The target is a DUF4242 domain-containing protein from Chloroflexota, or possibly one domain of it.

Target sequence: MPKFIDYHPQMPQMPPETVGQMKEMIESGAPNSFGATALNIFMGADGSGYCLSEGPDAESIIKSHDAGGVPLDKDHITEVNSLV

Starting minibinder, 93 residues long: QSKKEKKLEKKERKYYKRIYKRMKKEMRKMRREGVESHEEARERLKKVIKKAVAKIKDPEVKELFDDRMISFLSGFAAQMYFSKNPKIQKMAQ

Backbone model:
């Protein structure tokens, strides 16, 4: 299944309890209604964020972010392959 | 992390727990009504979150719950509402 990395110039500062809930969702490995699965989230020191995900296409990842309240610019997503 | 930052973080967690309780109450109502639209669920949860944020008196804490945070929380809560994962379903009850 294709993997994607996407970039958010400004990420919301997540409350600690929300981080724990998000960790449970990622660790479950369950795809959402768009067929996308979050693999990890990386917070930049400058308030940016990067999301690693898996899904059928980039459009599915964009729809997932839109539905999750964190809209993703279509120019900020790149298909990637795991080297390891 | 400064002493002031730790105190602010504690206050933020307290208000988030209050917001989360209200989101769960709205999710129970949405389940009874049979809400199936992701857009409707997100909008209802957004309204509940906005109401709770409006009641925050501490301006430093209120600033942490800005429009981006409210958008994220409402969308995240909607994803929890539609999740088929048993652990997530338990968290949303």
């Amino acid at each position: 299944m294709p993997k994607f990395i996407d970039y958010h110039p400004q990420m919301p500062q997540m409350p600690p309890e929300t981080v724990g809930q998000m960790k449970e969702m990622i660790e479950s490995g369950a795809p959402n209604s768009f067929g996308a699965t979050a693999l990890n989230i990386f917070m930049g020191a400058d308030g940016s964020g990067y999301c690693l995900s898996e899904g059928p296409d980039a459009e599915s990842i964009i729809k997932s972010h839109d539905a999750g309240g964190v809209p993703l610019d279509k120019d900020h997503i790149t298909e990637v392959n795991s080297l390891v | 992390q400064s002493k002031k930052e730790k105190k602010l973080e504690k206050k933020e967690r307290k208000y988030y727990k209050r917001i989360y309780k209200r989101m769960k109450k709205e999710m129970r109502k949405m389940r009874r009504e049979g809400v199936e639209s992701h857009e409707e669920a997100r909008e209802r949860l957004k309204k509940v979150i906005k109401k709770a944020v409006a009641k925050i008196k501490d301006p430093e804490v209120k600033e942490l719950f800005d429009d981006r945070m409210i958008s994220f929380l409402s969308g995240f809560a909607a994803q929890m509402y539609f999740s088929k994962n048993p652990k997530i379903q338990k968290m949303a009850q």

The site on the target runs from a proline-rich loop (Q10 to P15), along a helix (P16 to S28) and into another loop (A30 to F34). A separate stretch, S64 to V70, completes it. The binder meets this surface mainly with helices 1, 2, 4 and 5.

Every structure and binding effect here is computed rather than measured. Each variant is built on, and compared with, the best design so far: the incumbent.

How does K17→Q look for binding?

Prediction: Unremarkable, with binding about unchanged. On helix 1, the lysine only grazes target E17, whereas glutamine hydrogen-bonds to it. The new bond brings no clear benefit, and the starting design remains the incumbent.

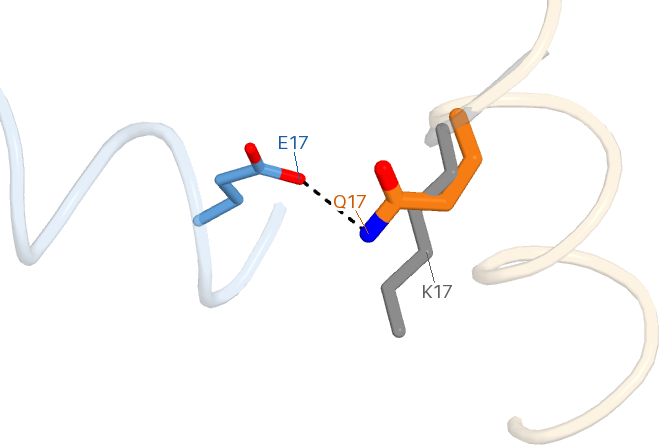
K17→Q beside target E17, with the old side chain gray, the new one orange and target residues blue. Each close-up shows one of several predicted models, with close polar atoms joined by dashes; the text counts only contacts that most of the models share.

Where does G75→L land relative to the incumbent?

Prediction: Far below it. This helix 4 glycine lightly touches target A67, G68 and G69, and with leucine there is no reliable bound structure. The helix probably lies too close to the target here to admit a bulky side chain.

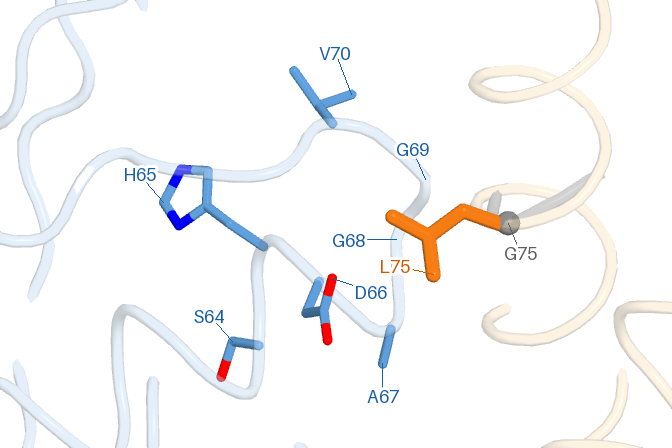
G75→L laid onto the earlier design's pose, beside target S64 to V70.

Does the F72→W variant bind more strongly?

Prediction: No, it appears comparable, so F72 stays. From helix 4, either ring rests against target P12, M14, T18, M22 and V70. This largely hydrophobic patch seems to accept a bigger aromatic without rewarding it.

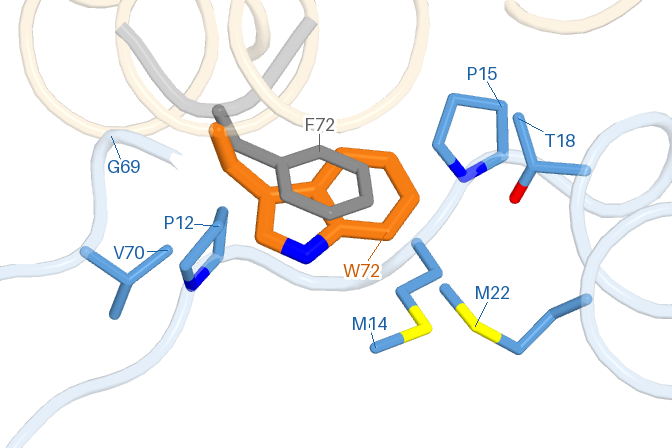
F72→W among target P12, M14, T18, M22 and V70.

Is complex formation favoured or disfavoured by R68→Q with S83→N?

Prediction: Strongly favoured, and this becomes the incumbent. On helix 4, position 68 trades a hydrogen bond to target Q10 for packing against target P12. Loop residue 83, previously without a steady partner, now brushes target M25 and A30 to N32. Binder H38 and N85 also pick up target F34 and A30, respectively. The binder may sit better against both target loops, but neither mutation can be credited alone.

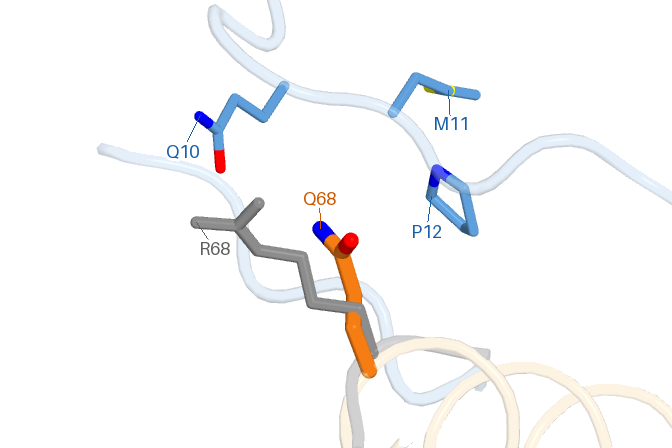
R68→Q near target Q10, M11 and P12.

Does F76→I improve or worsen binding?

Prediction: It worsens it greatly. The helix 4 phenylalanine spans target T18, Q21, M22 and M25, while isoleucine retains only M22. Being hydrophobic is apparently not enough without the ring's reach.

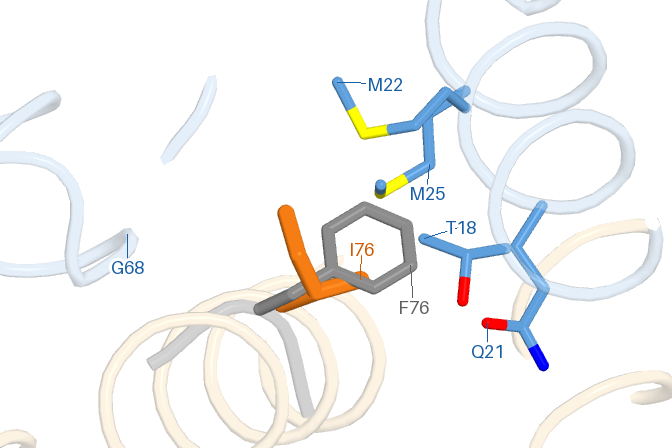
F76→I facing target T18, Q21, M22 and M25.

How does Y20→H with G75→M look for binding?

Prediction: Very poor; binding deteriorates sharply. Y20, on helix 1, hydrogen-bonds to target Q21 in the incumbent, but the variant cannot be placed on the target with confidence. Crowding at position 75 is the likely cause, given the leucine result, though histidine may contribute.

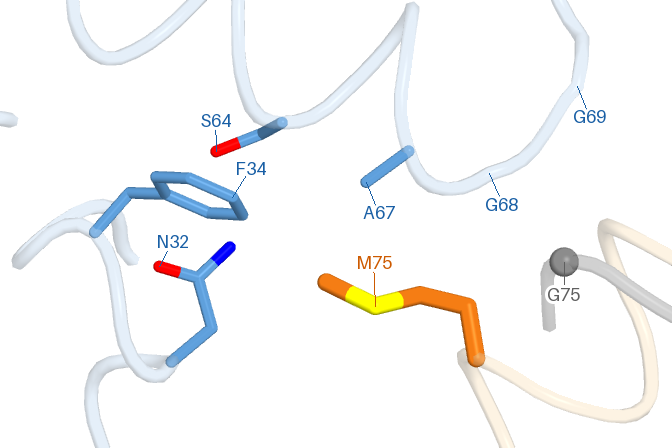
G75→M near target N32, F34, S64 and A67 to G69.

Where does R13→L with R42→T land against the incumbent?

Prediction: Below it. On helix 1, leucine keeps the contact with target P16 but lets go of target E17. On helix 2, R42 hydrogen-bonds to the backbone of target D66 and A67, while the much shorter threonine finds no lasting contact. Either loss could matter.

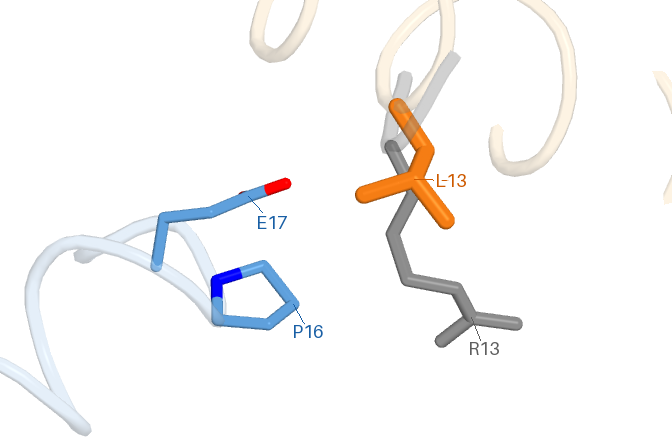
R13→L beside target P16 and E17.

Does the variant with Y16→W and S71→G bind more strongly?

Prediction: No, it appears to bind far more weakly. On helix 1, tryptophan still meets target P15 but lacks the tyrosine's hydrogen bonds to target T18 and Q21. On helix 4, glycine removes the hydroxyl that bonds to the backbone of target G69. Both mutations cost polar contacts, and their effects cannot be separated.

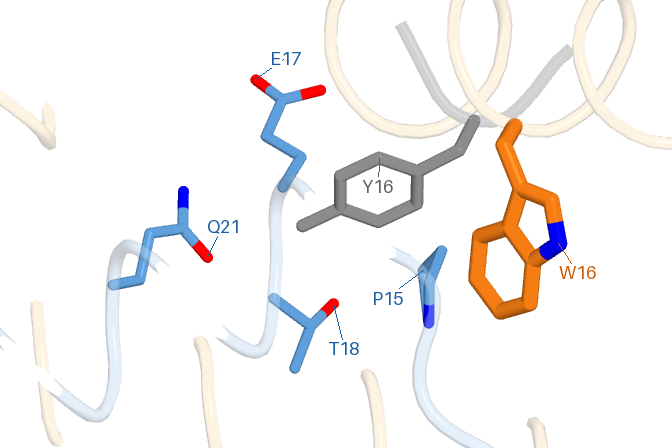
Y16→W with target P15, E17, T18 and Q21.

Is complex formation favoured or disfavoured by I88→V?

Prediction: Disfavoured. Both side chains reach from helix 5 to target M25, so the contacts don't explain the drop. Valine, one carbon smaller, may fit less snugly.

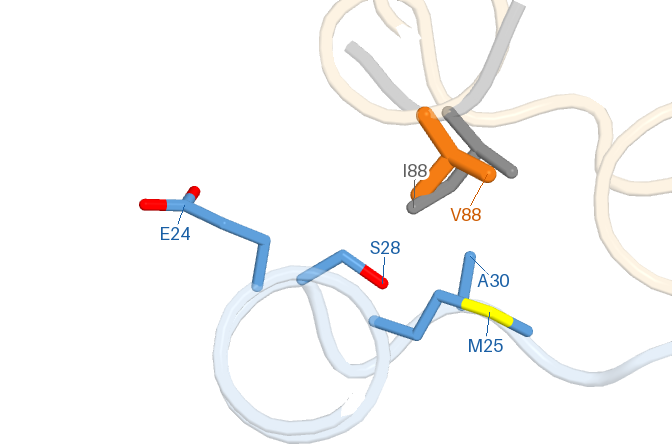
I88→V near target E24, M25, S28 and A30.

Does Y20→F improve or worsen binding?

Prediction: Neither; it looks neutral and is not kept. Removing the hydroxyl ends the hydrogen bond to target Q21, although the ring still leans on that residue. The bond seems dispensable.

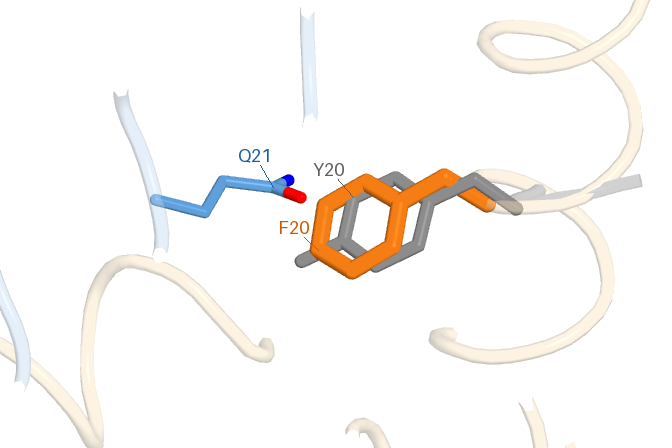
Y20→F beside target Q21.

How does Y16→E look for binding?

Prediction: Promising: binding improves, giving a new incumbent. Glutamate gives up the tyrosine's bond to target Q21 but keeps one to T18, adds packing against P16, and hydrogen-bonds to the backbone of target E17 and T18. Binder E12 also gains target P16. The first turn of a helix has unpaired backbone NH groups that suit a carboxylate, so E16 plausibly caps the target helix.

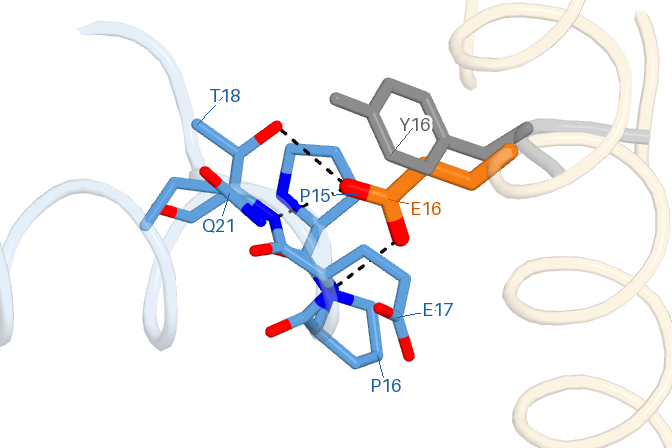
Y16→E with target P15 to T18 and Q21.

Where does E12→A land relative to the incumbent?

Prediction: Below it. This helix 1 glutamate lies against target P15 and P16, and alanine holds neither. The side chain's length probably helps it cover the proline rings.

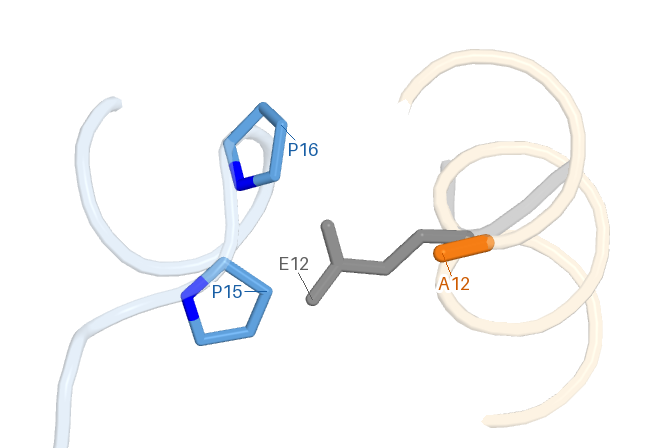
E12→A beside target P15 and P16.

Does pairing F72→L with K87→R make binding stronger?

Prediction: No, it appears comparable, and neither is carried forward. Leucine keeps target P12, M14 and V70 but loses T18 and M22. On helix 5, a lysine that skims target S28 becomes an arginine forming salt bridges with target E24 and E27. A gain may offset a loss, or both mutations may be neutral.

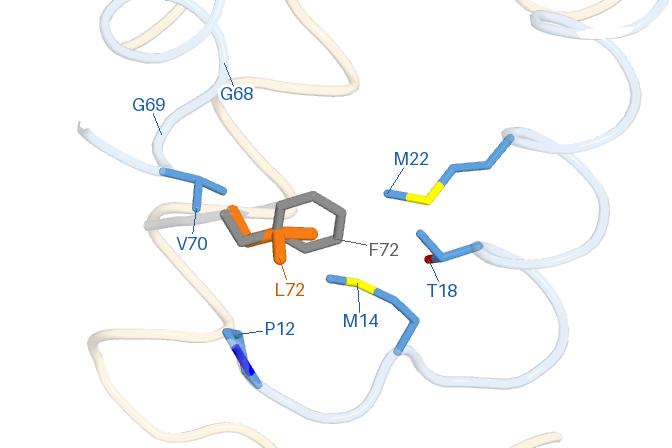
F72→L among target P12, M14, T18, M22 and V70.

Is complex formation favoured or disfavoured by F76→A?

Prediction: Heavily disfavoured. The ring's packing along the target helix disappears, leaving alanine faintly touching target G68. As with isoleucine, a smaller residue seems unable to fill the space.

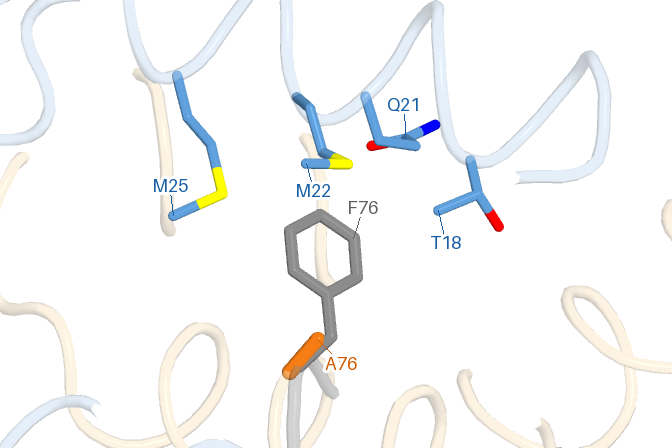
F76→A facing target T18, Q21, M22 and M25.

Does E16→D improve or worsen binding?

Prediction: It worsens it greatly. Aspartate keeps the bond to the backbone of target E17 but loses those to target T18, and its charge sits close to that of target E17. Binder R13 also loses its salt bridge to that glutamate. One methylene less apparently spoils the cap and invites repulsion.

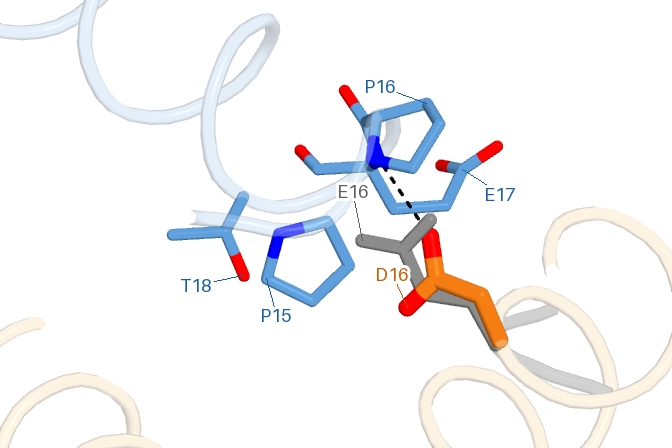
E16→D with target P15 to T18.

How does K17→A with F76→I look for binding?

Prediction: Very poor, with a steep decline. Alanine drops the lysine's contact with target E17, and isoleucine again reaches only target M22. Since F76→I was very damaging alone in an earlier incumbent, it could explain the result without any cost from K17→A.

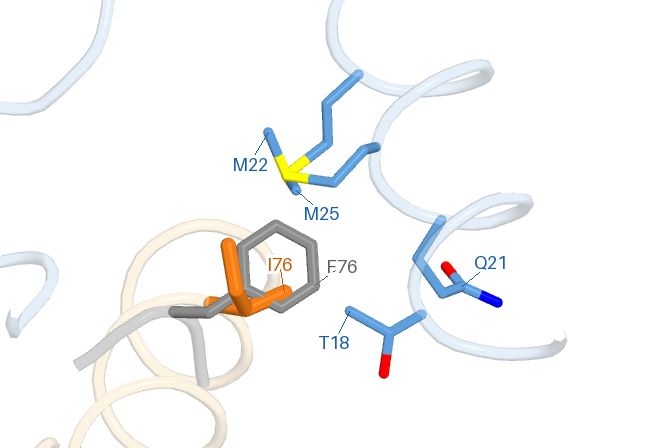
F76→I in the paired variant, with target T18, Q21, M22 and M25.

Where does R13→H with F72→K land against the incumbent?

Prediction: Far below it. Histidine replaces the salt bridge to target E17 with a hydrogen bond. Lysine retains target P12 and M14 but loses T18, M22 and V70. Putting a charge in that hydrophobic patch is the likelier culprit, though it is not tested alone.

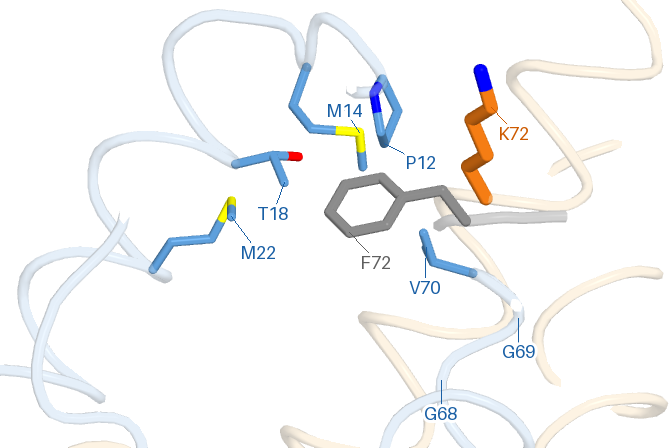
F72→K among target P12, M14, T18, M22 and V70.

Does the R13→E variant bind more strongly?

Prediction: No, it appears comparable, so R13 stays. Glutamate still rests on target P16, but the salt bridge to target E17 gives way to neighbouring like charges. That bridge seems to be worth little, perhaps because water screens the charges.

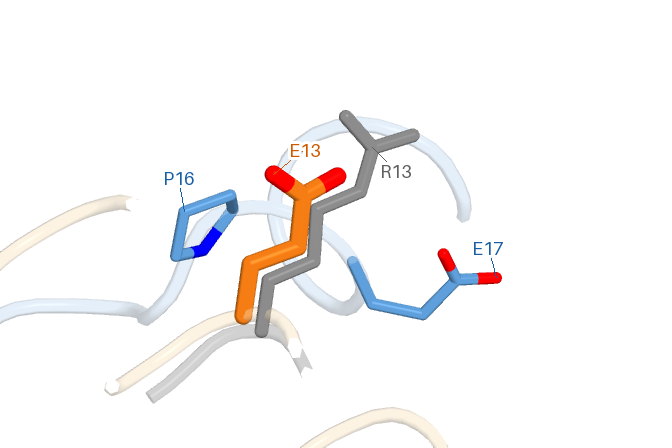
R13→E beside target P16 and E17.

Is complex formation favoured or disfavoured by Y20→I?

Prediction: Favoured, and the mutation is kept. In this background, tyrosine contacts target E17, T18 and Q21, with a hydrogen bond to T18. Isoleucine touches only target E17, while binder M80 gains target Q21 and binder E12 loses target P16. The contacts don't readily explain the gain; a compact side chain may let its neighbours settle better.

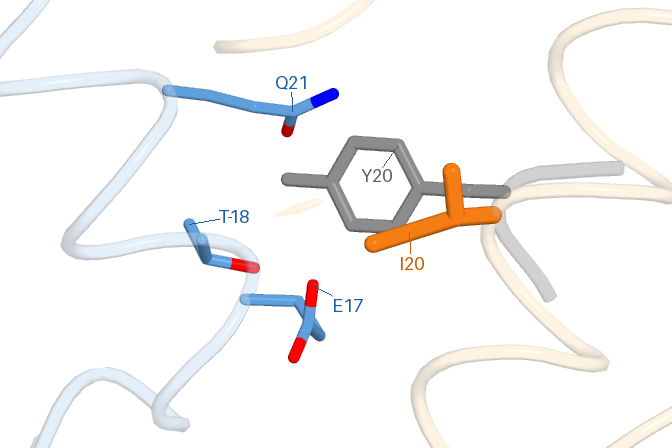
Y20→I near target E17, T18 and Q21.

The best design overall carries Y16→E, Y20→I, R68→Q and S83→N. It is predicted to bind far better than the start, with a confidently modelled interface.

Final sequence: QSKKEKKLEKKERKYEKRIIKRMKKEMRKMRREGVESHEEARERLKKVIKKAVAKIKDPEVKELFDDQMISFLSGFAAQMYFNKNPKIQKMAQ

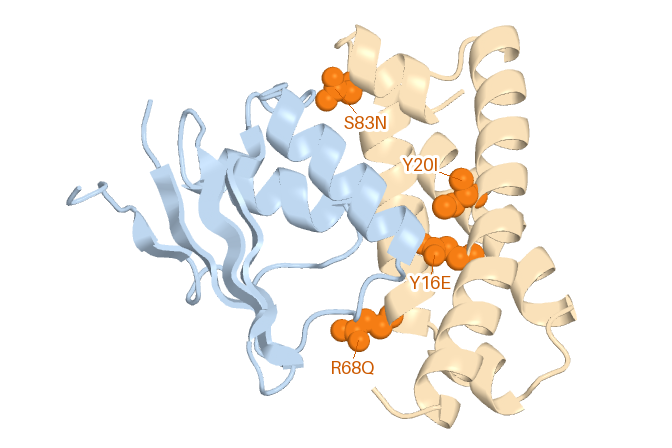
The final complex, with the target pale blue, the binder pale orange and side chains that differ from the start as orange spheres.

So what does this target want? The predictions favour a hydrophobic centre on binder helix 4: phenylalanine at 76 to span the target helix, a large nonpolar residue at 72, and glycine at 75 where the proteins draw close. Around it, they prefer isoleucine to valine at 88, and Q68 together with N83.

On helix 1, they favour glutamate at 16 to reach the backbone at the start of the target helix, glutamate over alanine at 12, and isoleucine over tyrosine at 20. Positions 13 and 17 look more forgiving. Binder R42 and S71 both bond to the target backbone and seem worth keeping, though neither was changed alone.

The predictions argue against bulk at 75, a smaller residue at 76, a shorter acid at 16 and, probably, a charge at 72.